Student: The target is a SnoaL-like protein from Actinomycetes: MNQPTHSVTDRALGAEIAYAIAAQDAEALRRVLSTPVTFRAVTPRRFWDAETAVGAVDIILGTWFGPDKQVTEMTSLATDSVGDVKKVSYRLSVELESGPSVIEQVIYYAETDGQITDLRLVCSGFRPS

The starting design is an 88-residue minibinder: DEEEEEEEITEETVEFMFDFLQENFGSEMFHNILKIFKAAVNGEEEPDEELLYYFSSIVFRIVTDYGLDDEIELYLVNFFFYMMDKLQ

Predicted starting complex, target first:
């Protein structure tokens, strides 16, 4: 059992962005994303891109998880690496106007100096639960 | 001065990914989508936007449900986002 002398929790940036998304926390998202960032995502029937942290946050919290949607729980979270690329996978329970739903996302990312500089996201889309 | 770590999708990577997807996914529609994407990557046709939208609806399952080796998973991810960039 090793603990650092400081109370700094050294979580992977993938876990940090997953928690920020689940909390719908724009400030937390802006902190983990660089500007510039290469942000690219694939959701059912749509491709998304942004070149700034603000642009990426607008997509994530303005569209996917906007004010009309309530994330209620993160039911899974896994971090990993695929070769040299870092990876995070998570599952969210989300209240939509149409009813309770589940969505899963996988993010492949690169980081420099504590921020994500390249982010690629694949998404399951919302499914009724 | 480090080499820039750019994403490099070679024609060989594209061919490998098409062959893998064709061998592992048997539906006629899926094979037709891959054929059209291959032609678009080779500059033979414009990308068909509706087929790319259809593809975007299944990509999550492809990368998550089939127990892919790390190398194959990464090639697939790079392939999908290379195709997205070609649409641009």
């Amino acid at each position: 059992m090793n603990q650092p002398t400081h109370s700094v929790t050294d979580r992977a940036l993938g876990a940090e962005i997953a928690y920020a998304i689940a909390a719908q926390d724009a400030e937390a998202l802006r902190r983990v994303l660089s500007t510039p960032v290469t942000f690219r995502a694939v959701t059912p029937r749509r491709f998304w891109d942004a070149e700034t942290a603000v642009g990426a946050v607008d997509i994530i919290l303005g569209t996917w998880f906007g004010p009309d949607k309530q994330v209620t729980e993160m039911t899974s979270l896994a971090t990993d690496s695929v070769g040299d690329v870092k990876k995070v996978s998570y599952r969210l329970s989300v209240e939509l106007e149409s009813g309770p739903s589940v969505i899963e996302q996988v993010i492949y990312y690169a980081e420099t100096d504590g921020q994500i500089t390249d982010l690629r996201l694949v998404c399951s889309g919302f499914r009724p639960s | 001065d480090e080499e820039e770590e750019e994403e490099e999708i070679t024609e060989e990577t594209v061919e490998f990914m098409f062959d893998f997807l064709q061998e592992n996914f048997g539906s006629e529609m899926f094979h037709n989508i891959l054929k059209i994407f291959k032609a678009a990557v080779n500059g033979e046709e414009e990308p068909d936007e509706e087929l790319l939208y259809y593809f975007s609806s299944i990509v999550f399952r492809i990368v998550t449900d089939y127990g892919l080796d790390d190398e194959i998973e990464l090639y697939l991810v790079n392939f999908f986002f290379y195709m997205m960039d070609k649409l641009q």

How does it sit?

Tutor: Its helices 3 and 4 lie across the target's strands. On helix 3, Phe60 rests against target residues 104–106 and 122–124, while Ser56 hydrogen-bonds to the backbone of target Arg45. On helix 4, Glu73 pairs with target Lys87, and Phe81 covers target Val42, Val122 and their neighbours. These structures, and every verdict on binding, are computed rather than measured. Each round edits the best binder so far, the template.

Student: Does E50D/E73H/N78S/M84Q improve affinity?

Tutor: Glu50 has no steady contact. Glu73 engages target Val82, Lys87 and Tyr108, Asn78 hydrogen-bonds to target Arg120, and Met84 touches target Arg40 and Phe47. Predicted affinity is far poorer. No reliable pose emerges; broken polar links may contribute, but no single edit can be blamed.

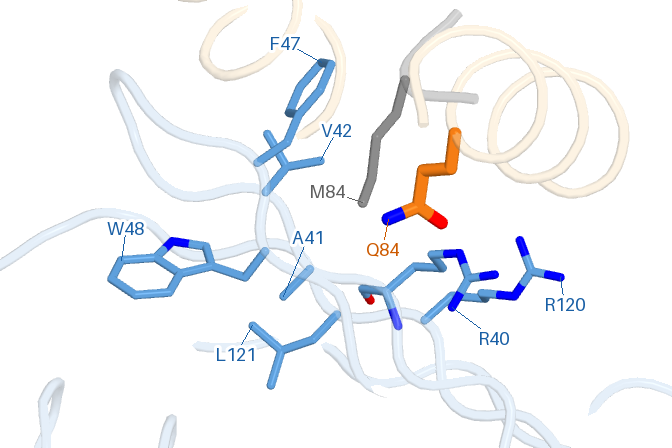
M84Q near target Arg40 and Phe47, with the old side chain gray, the new orange and target residues blue. In every panel, a dashed line is a polar contact in that particular model; the text follows the consensus of the predictions, so the two can differ.

Student: Glu7 sits in a loop with no lasting target contact. What happens with E7G?

Tutor: Predicted binding stays put. Glycine finds no partner either, so this side chain seems dispensable.

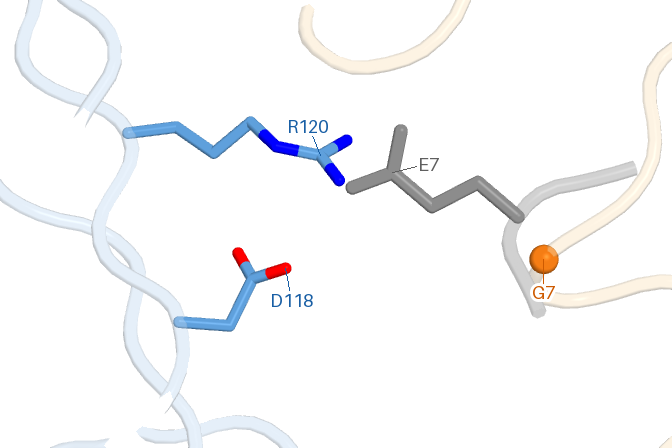
E7G with target Asp118 and Arg120.

Student: Say we made E7R/Y53I/E73M/V77A. Gain, loss or no real change?

Tutor: Besides Glu7 and Glu73, this replaces Tyr53, against target Arg45, and Val77, against target Tyr108. A large predicted loss, with no dependable pose. Methionine cannot keep Glu73's salt bridge and alanine offers less surface, either of which could matter.

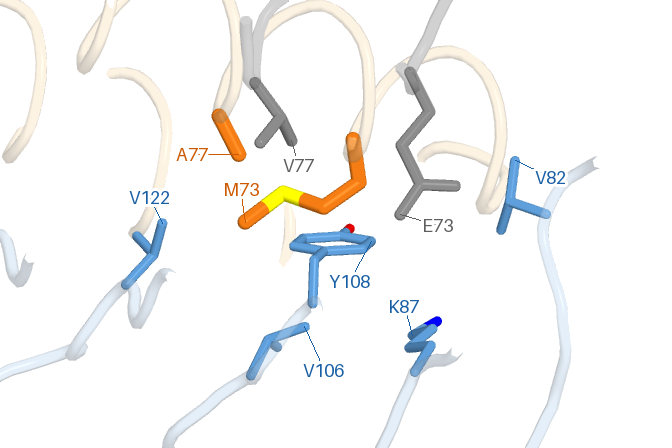
E73M/V77A with target Lys87 and Tyr108.

Student: Does E50D/S56D/L74I beat the template?

Tutor: Glu50 is free, Ser56 meets target Arg45 and Phe47, and Leu74 touches target Val82 and Val85. No, modelled affinity is poorer. Ile74 keeps those contacts and adds target Tyr108, while Asp56 meets target Val42 and Pro44 without the hydrogen bond. A charge beside nonpolar groups may be the cost.

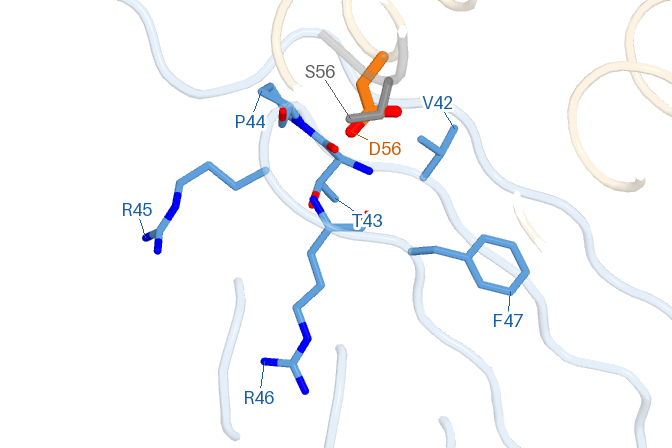
S56D with target Val42, Pro44 and Arg45.

Student: What happens to binding with E7D/D70E/V77P?

Tutor: Glu7 is free, while Asp70 and Val77 touch target Val82 and Tyr108 respectively. Predicted binding falls sharply, leaving the pose uncertain. Proline lacks the backbone NH a helix needs, so it plausibly disrupts helix 4.

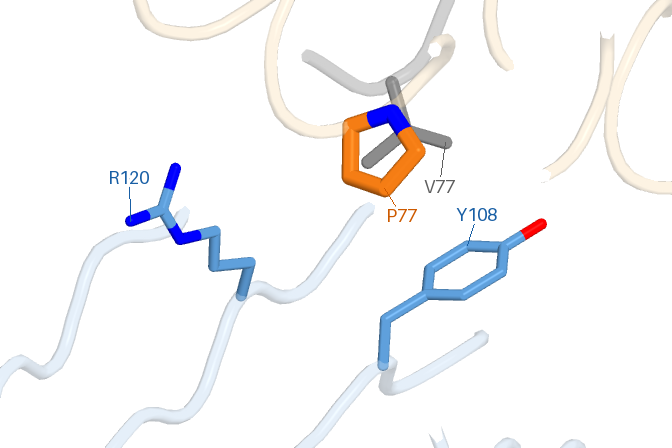
V77P with target Tyr108 and Arg120.

Student: Suppose L52F/S57K/F60Q. Gain, loss or neither?

Tutor: Leu52 touches target Phe47, Ser57 grazes target Pro44, and Phe60 covers the strands around target Val122. A large computed loss, with no convincing pose. Glutamine may fill Phe60's site poorly, though the other edits could be responsible.

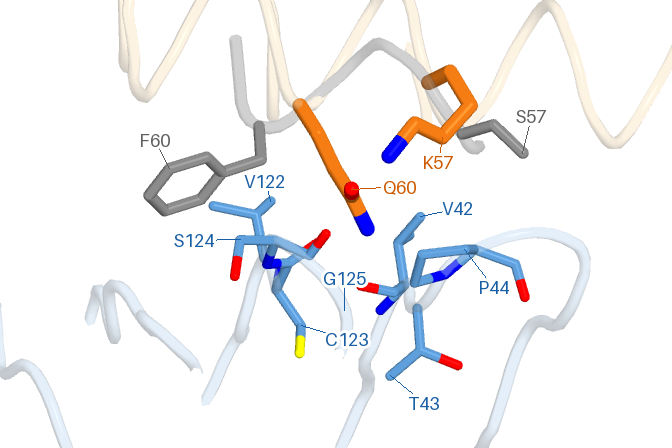
F60Q/S57K laid onto the earlier pose, with target Pro44, Val122 and Ser124.

Student: Does E5F/E6T/K38R/D85E give better affinity?

Tutor: Of these, only Asp85 has a steady partner, salt-bridging target Arg40. Yes, predicted affinity is better, and this becomes the template. The pose shifts, and Phe5 lies against target Val85, Tyr108, Tyr109, Ala110, Asp118 and Arg120. Glu85 keeps the bridge and adds target Phe47, while Thr6 and Arg38 touch little or nothing. The new ring probably helps by covering more nonpolar surface, though it is never tested alone.

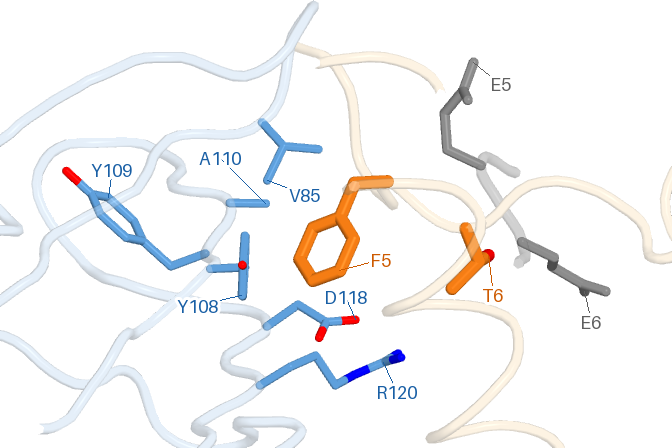
E5F/E6T with target Val85, Tyr108 and Arg120, the old binder laid onto the new pose.

Student: What does E3R/Y53T/F60K/E73F do?

Tutor: Glu3 is free, Tyr53 touches target Arg45, Phe60 covers its strand patch, and Glu73 holds target Lys87 and Tyr108. Modelled binding drops steeply. The binder sits differently, with Lys60 at target Val82 and Phe73 at target Arg40 and Arg120. Exchanging charged and aromatic character probably mismatches both original sites.

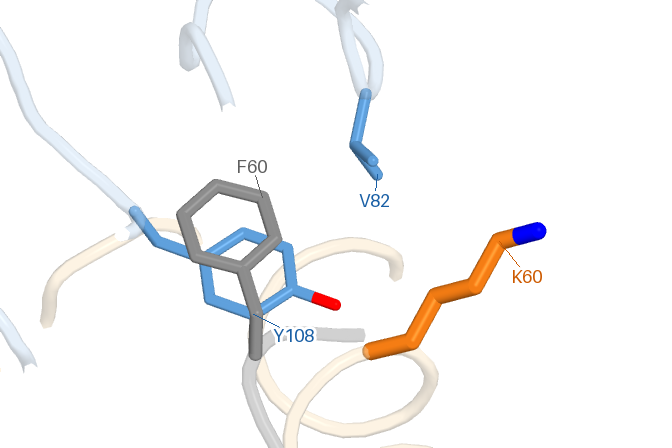
F60K with target Val82 and Tyr108, the old binder laid onto the new pose.

Student: Phe60 touches target Glu104, Gln105 and residues 122–124. Is F60L alone a gain, a loss or neither?

Tutor: No real change is predicted. Leucine covers the same patch plus target Val106, suggesting that a ring is not essential.

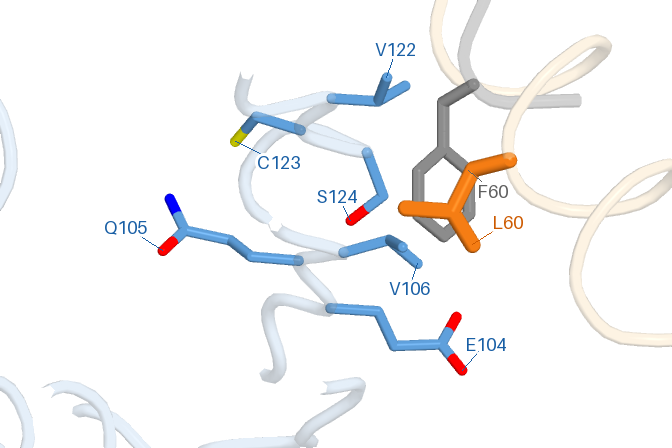
F60L with target Glu104, Val106 and Val122.

Student: Asp70 leans on target Val82. Does D70N improve affinity?

Tutor: No, computed affinity is about equal. The similarly shaped asparagine keeps that contact, so the charge seems unimportant.

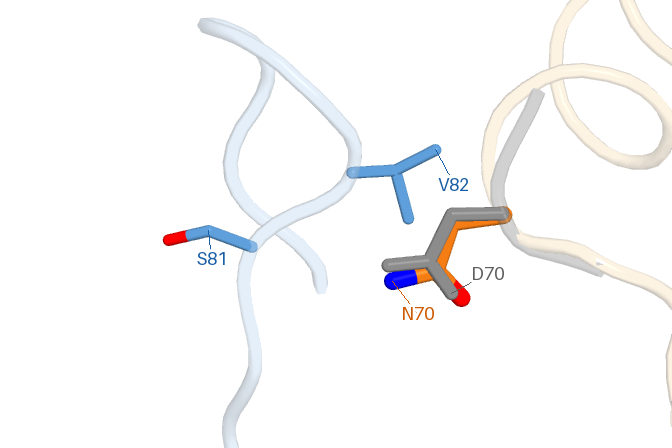
D70N with target Ser81 and Val82.

Student: Phe81 spans target Arg40, Ala41, Val42, Phe47, Arg120 and Val122. What happens with F81E?

Tutor: Predicted binding decreases greatly, and no trustworthy pose remains. The nearby arginines might seem to invite an acid, but this lone edit suggests that covering the nonpolar surface between them matters more.

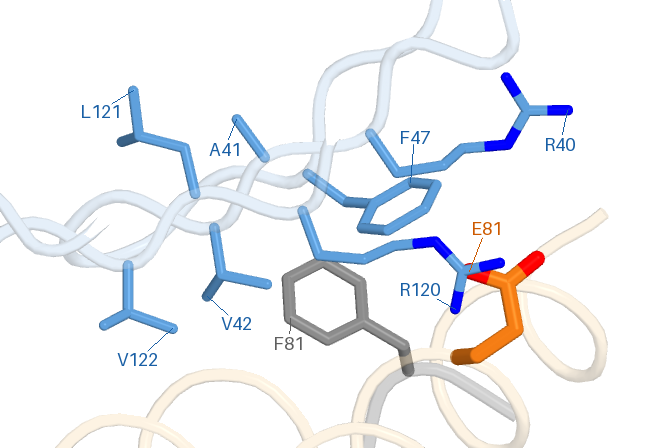
F81E laid onto the earlier pose, with target Arg40, Val42, Arg120 and Val122.

Student: Say we introduced E4K/V59W/E85S. Which way does binding go?

Tutor: Glu4 is free, Val59 touches target Val42 and Val122, and Glu85 meets target Arg40 and Phe47. A predicted loss. Trp59 retains only target Val122, while Lys4 and Ser85 have no steady partners. The missing salt bridge or tryptophan's bulk could explain it.

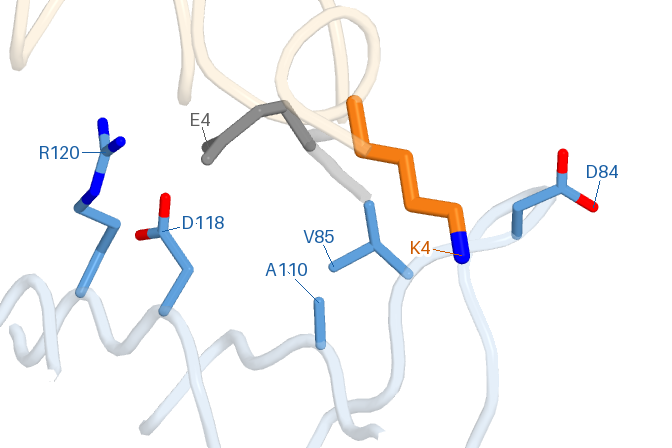
E4K with target Asp84, Val85 and Asp118.

Student: Does V59Y/F60M/D70M/M84L give better affinity?

Tutor: Val59 and Phe60 flank target Val122, Asp70 touches target Val82, and Met84 touches target Phe47. No, predicted affinity is far poorer. Yet Met60 keeps its patch and Tyr59 hydrogen-bonds to target Tyr108. Binder Ser56 loses its hydrogen bond, but that also happens harmlessly with F60L, so the contacts don't explain this result.

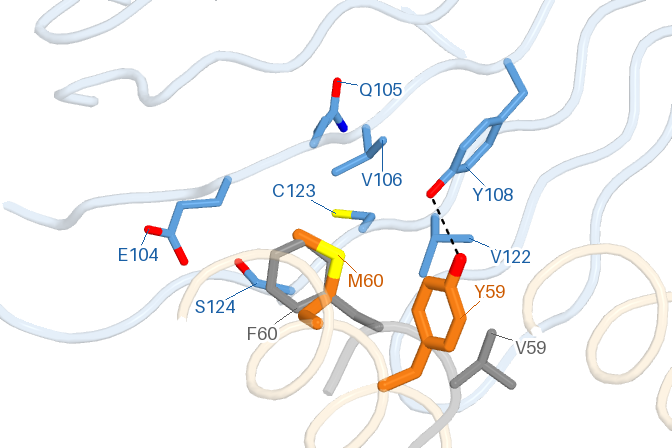
F60M/V59Y with target Val106, Tyr108 and Val122.

Student: What happens with F60Y/V63I/E73D/E85H?

Tutor: Phe60 and Val63 both touch target Val122, while Glu73 and Glu85 bridge to target Lys87 and Arg40. Computed binding falls heavily, without a settled pose. Aspartate may be too short and histidine is no acid, so both bridges are at risk.

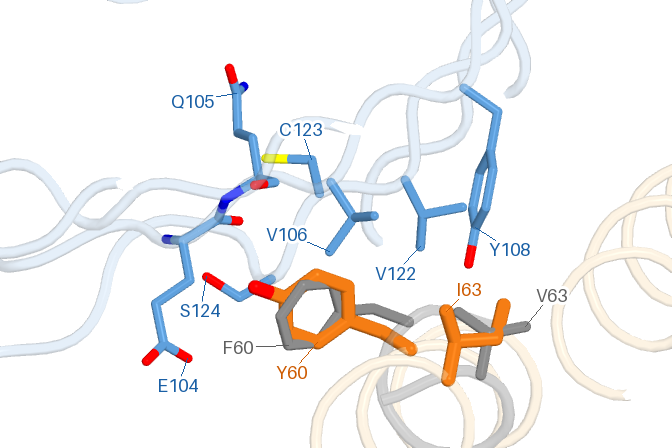
F60Y/V63I with target Glu104, Tyr108 and Val122.

Student: Take T6E/Y53D/V63W/Q88F. Gain, loss or no change?

Tutor: Thr6 brushes target Arg120; the others touch target Arg45, Val122 and Phe47 respectively. A large predicted loss. That comes despite salt bridges from Glu6 to target Arg40 and Arg120 and from Asp53 to target Arg45, and wider contacts for Trp63 and Phe88. Tryptophan might crowd the interface, but the contacts give no clear cause.

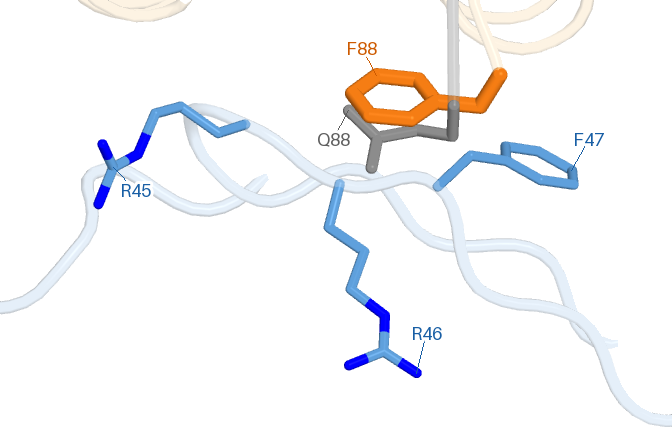
Q88F with target Arg45, Arg46 and Phe47, the old binder laid onto the new pose.

Student: Ser56 touches target Arg45 and hydrogen-bonds to its backbone. Does S56T improve affinity?

Tutor: Yes, modelled affinity is better, and the edit joins the template. Threonine keeps the bond and adds target Val42 and Pro44. Its extra methyl probably suits that nonpolar spot, which aspartate reaches only while bringing a charge.

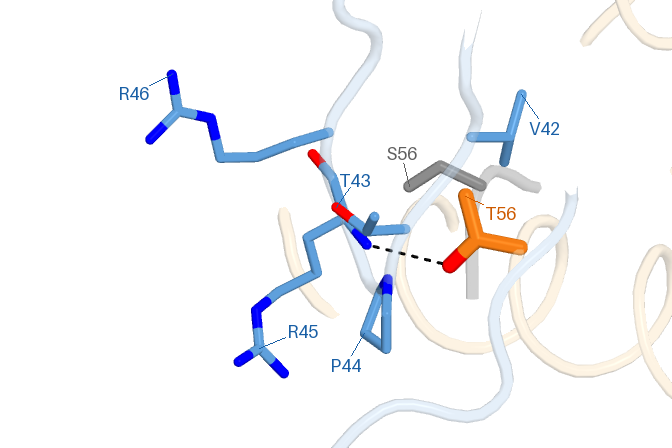
S56T with target Val42, Pro44 and Arg45.

Student: What does L52H/F60H/V63L do to binding?

Tutor: Leu52 now touches target Arg45, Phe60 covers target Glu104 and residues 122–124, and Val63 touches target Val122. Predicted binding increases, and all three edits carry forward. His52 hydrogen-bonds to the backbone of target Pro44, and His60 keeps the old ring's contacts. Leu63 adds target Val106 and Tyr108, plus a backbone hydrogen bond to target Lys87. The new polar links and leucine's longer reach may both help, but their shares are unknown.

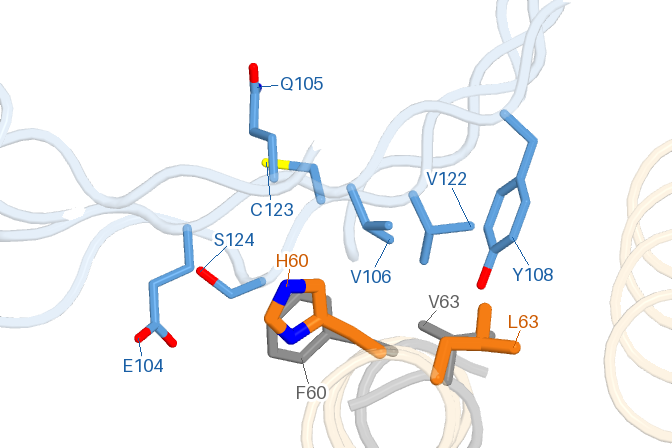
F60H/V63L with target Glu104, Val106, Tyr108 and Val122.

Student: So Leu63 lies against target Val106, Tyr108 and Val122. Is L63A a gain, a loss or neither?

Tutor: A large computed loss. Alanine keeps the backbone bond but no longer reaches target Val122, and binder Thr64 leaves target Val106. Leucine's nonpolar volume appears important.

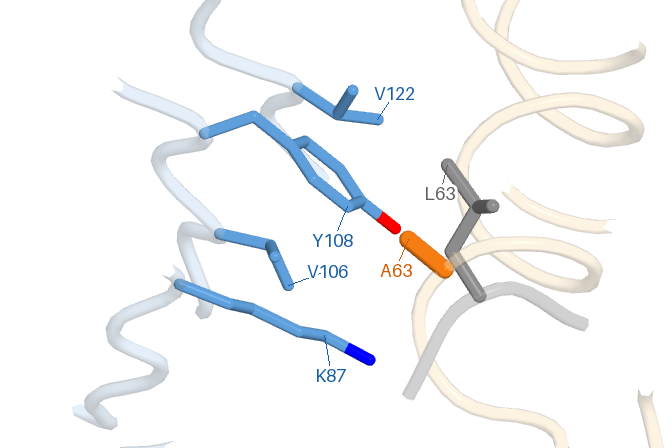
L63A with target Lys87, Val106, Tyr108 and Val122.

Student: Does E7Q/Y53E/G67K improve on the template?

Tutor: Glu7 and Gly67 have no steady partners, while Tyr53 touches target Pro44 and Arg45. No, predicted affinity is about equal, so the template stays. Glu53 keeps a backbone bond to target Pro44 and salt-bridges target Arg45, perhaps an even trade for the ring. Binder Leu63 loses target Val122 here too, so that contact alone is unlikely to explain L63A.

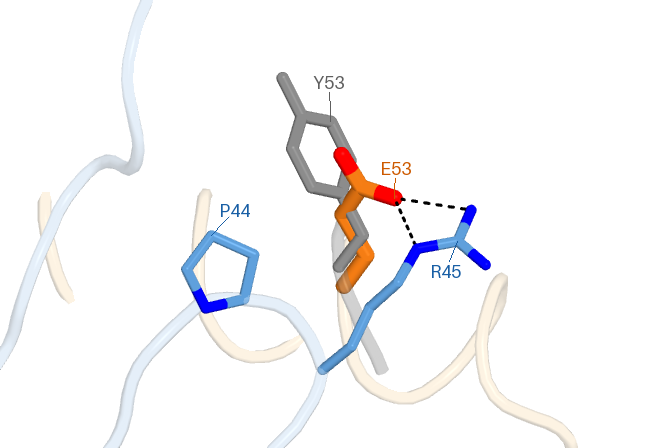
Y53E with target Pro44 and Arg45.

Student: Which design is best overall?

Tutor: The one carrying E5F/E6T/K38R/L52H/S56T/F60H/V63L/D85E, predicted to bind far better than the start: DEEEFTEEITEETVEFMFDFLQENFGSEMFHNILKIFRAAVNGEEEPDEELHYYFTSIVHRILTDYGLDDEIELYLVNFFFYMMEKLQ

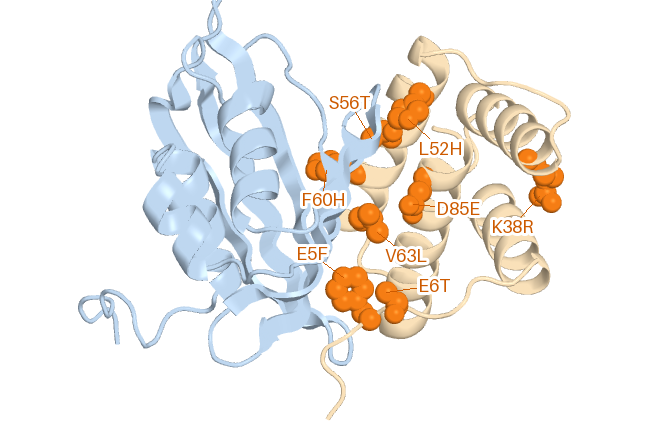
The final complex, with the target pale blue, the binder pale orange and side chains changed from the start as orange spheres.

Student: What does this target want from a binder?

Tutor: The predictions favor nonpolar cover over target Val42, Val106, Tyr108 and Val122. Single edits give the clearest support to the binder's aromatic Phe81, bulky aliphatic Leu63 and compact Thr56. Position 60 accepts phenylalanine or leucine, and histidine alongside other edits.

Grouped edits suggest, less firmly, keeping an aromatic at binder position 5, a hydrogen-bonding histidine at 52, and Glu73 to reach target Lys87 and Tyr108. Glu85 is less certain, since it ends up near the like charge of target Asp49, without its earlier salt bridge. Binder position 7 tolerates glycine, and 70 tolerates asparagine.

The predictions argue against an acid at 81 or shrinking 63 to alanine, and more tentatively against proline in helix 4, charge at 56 or 60, and large aromatics at 59 or 63. They favor side chains that fit the nonpolar surface over simply adding salt bridges.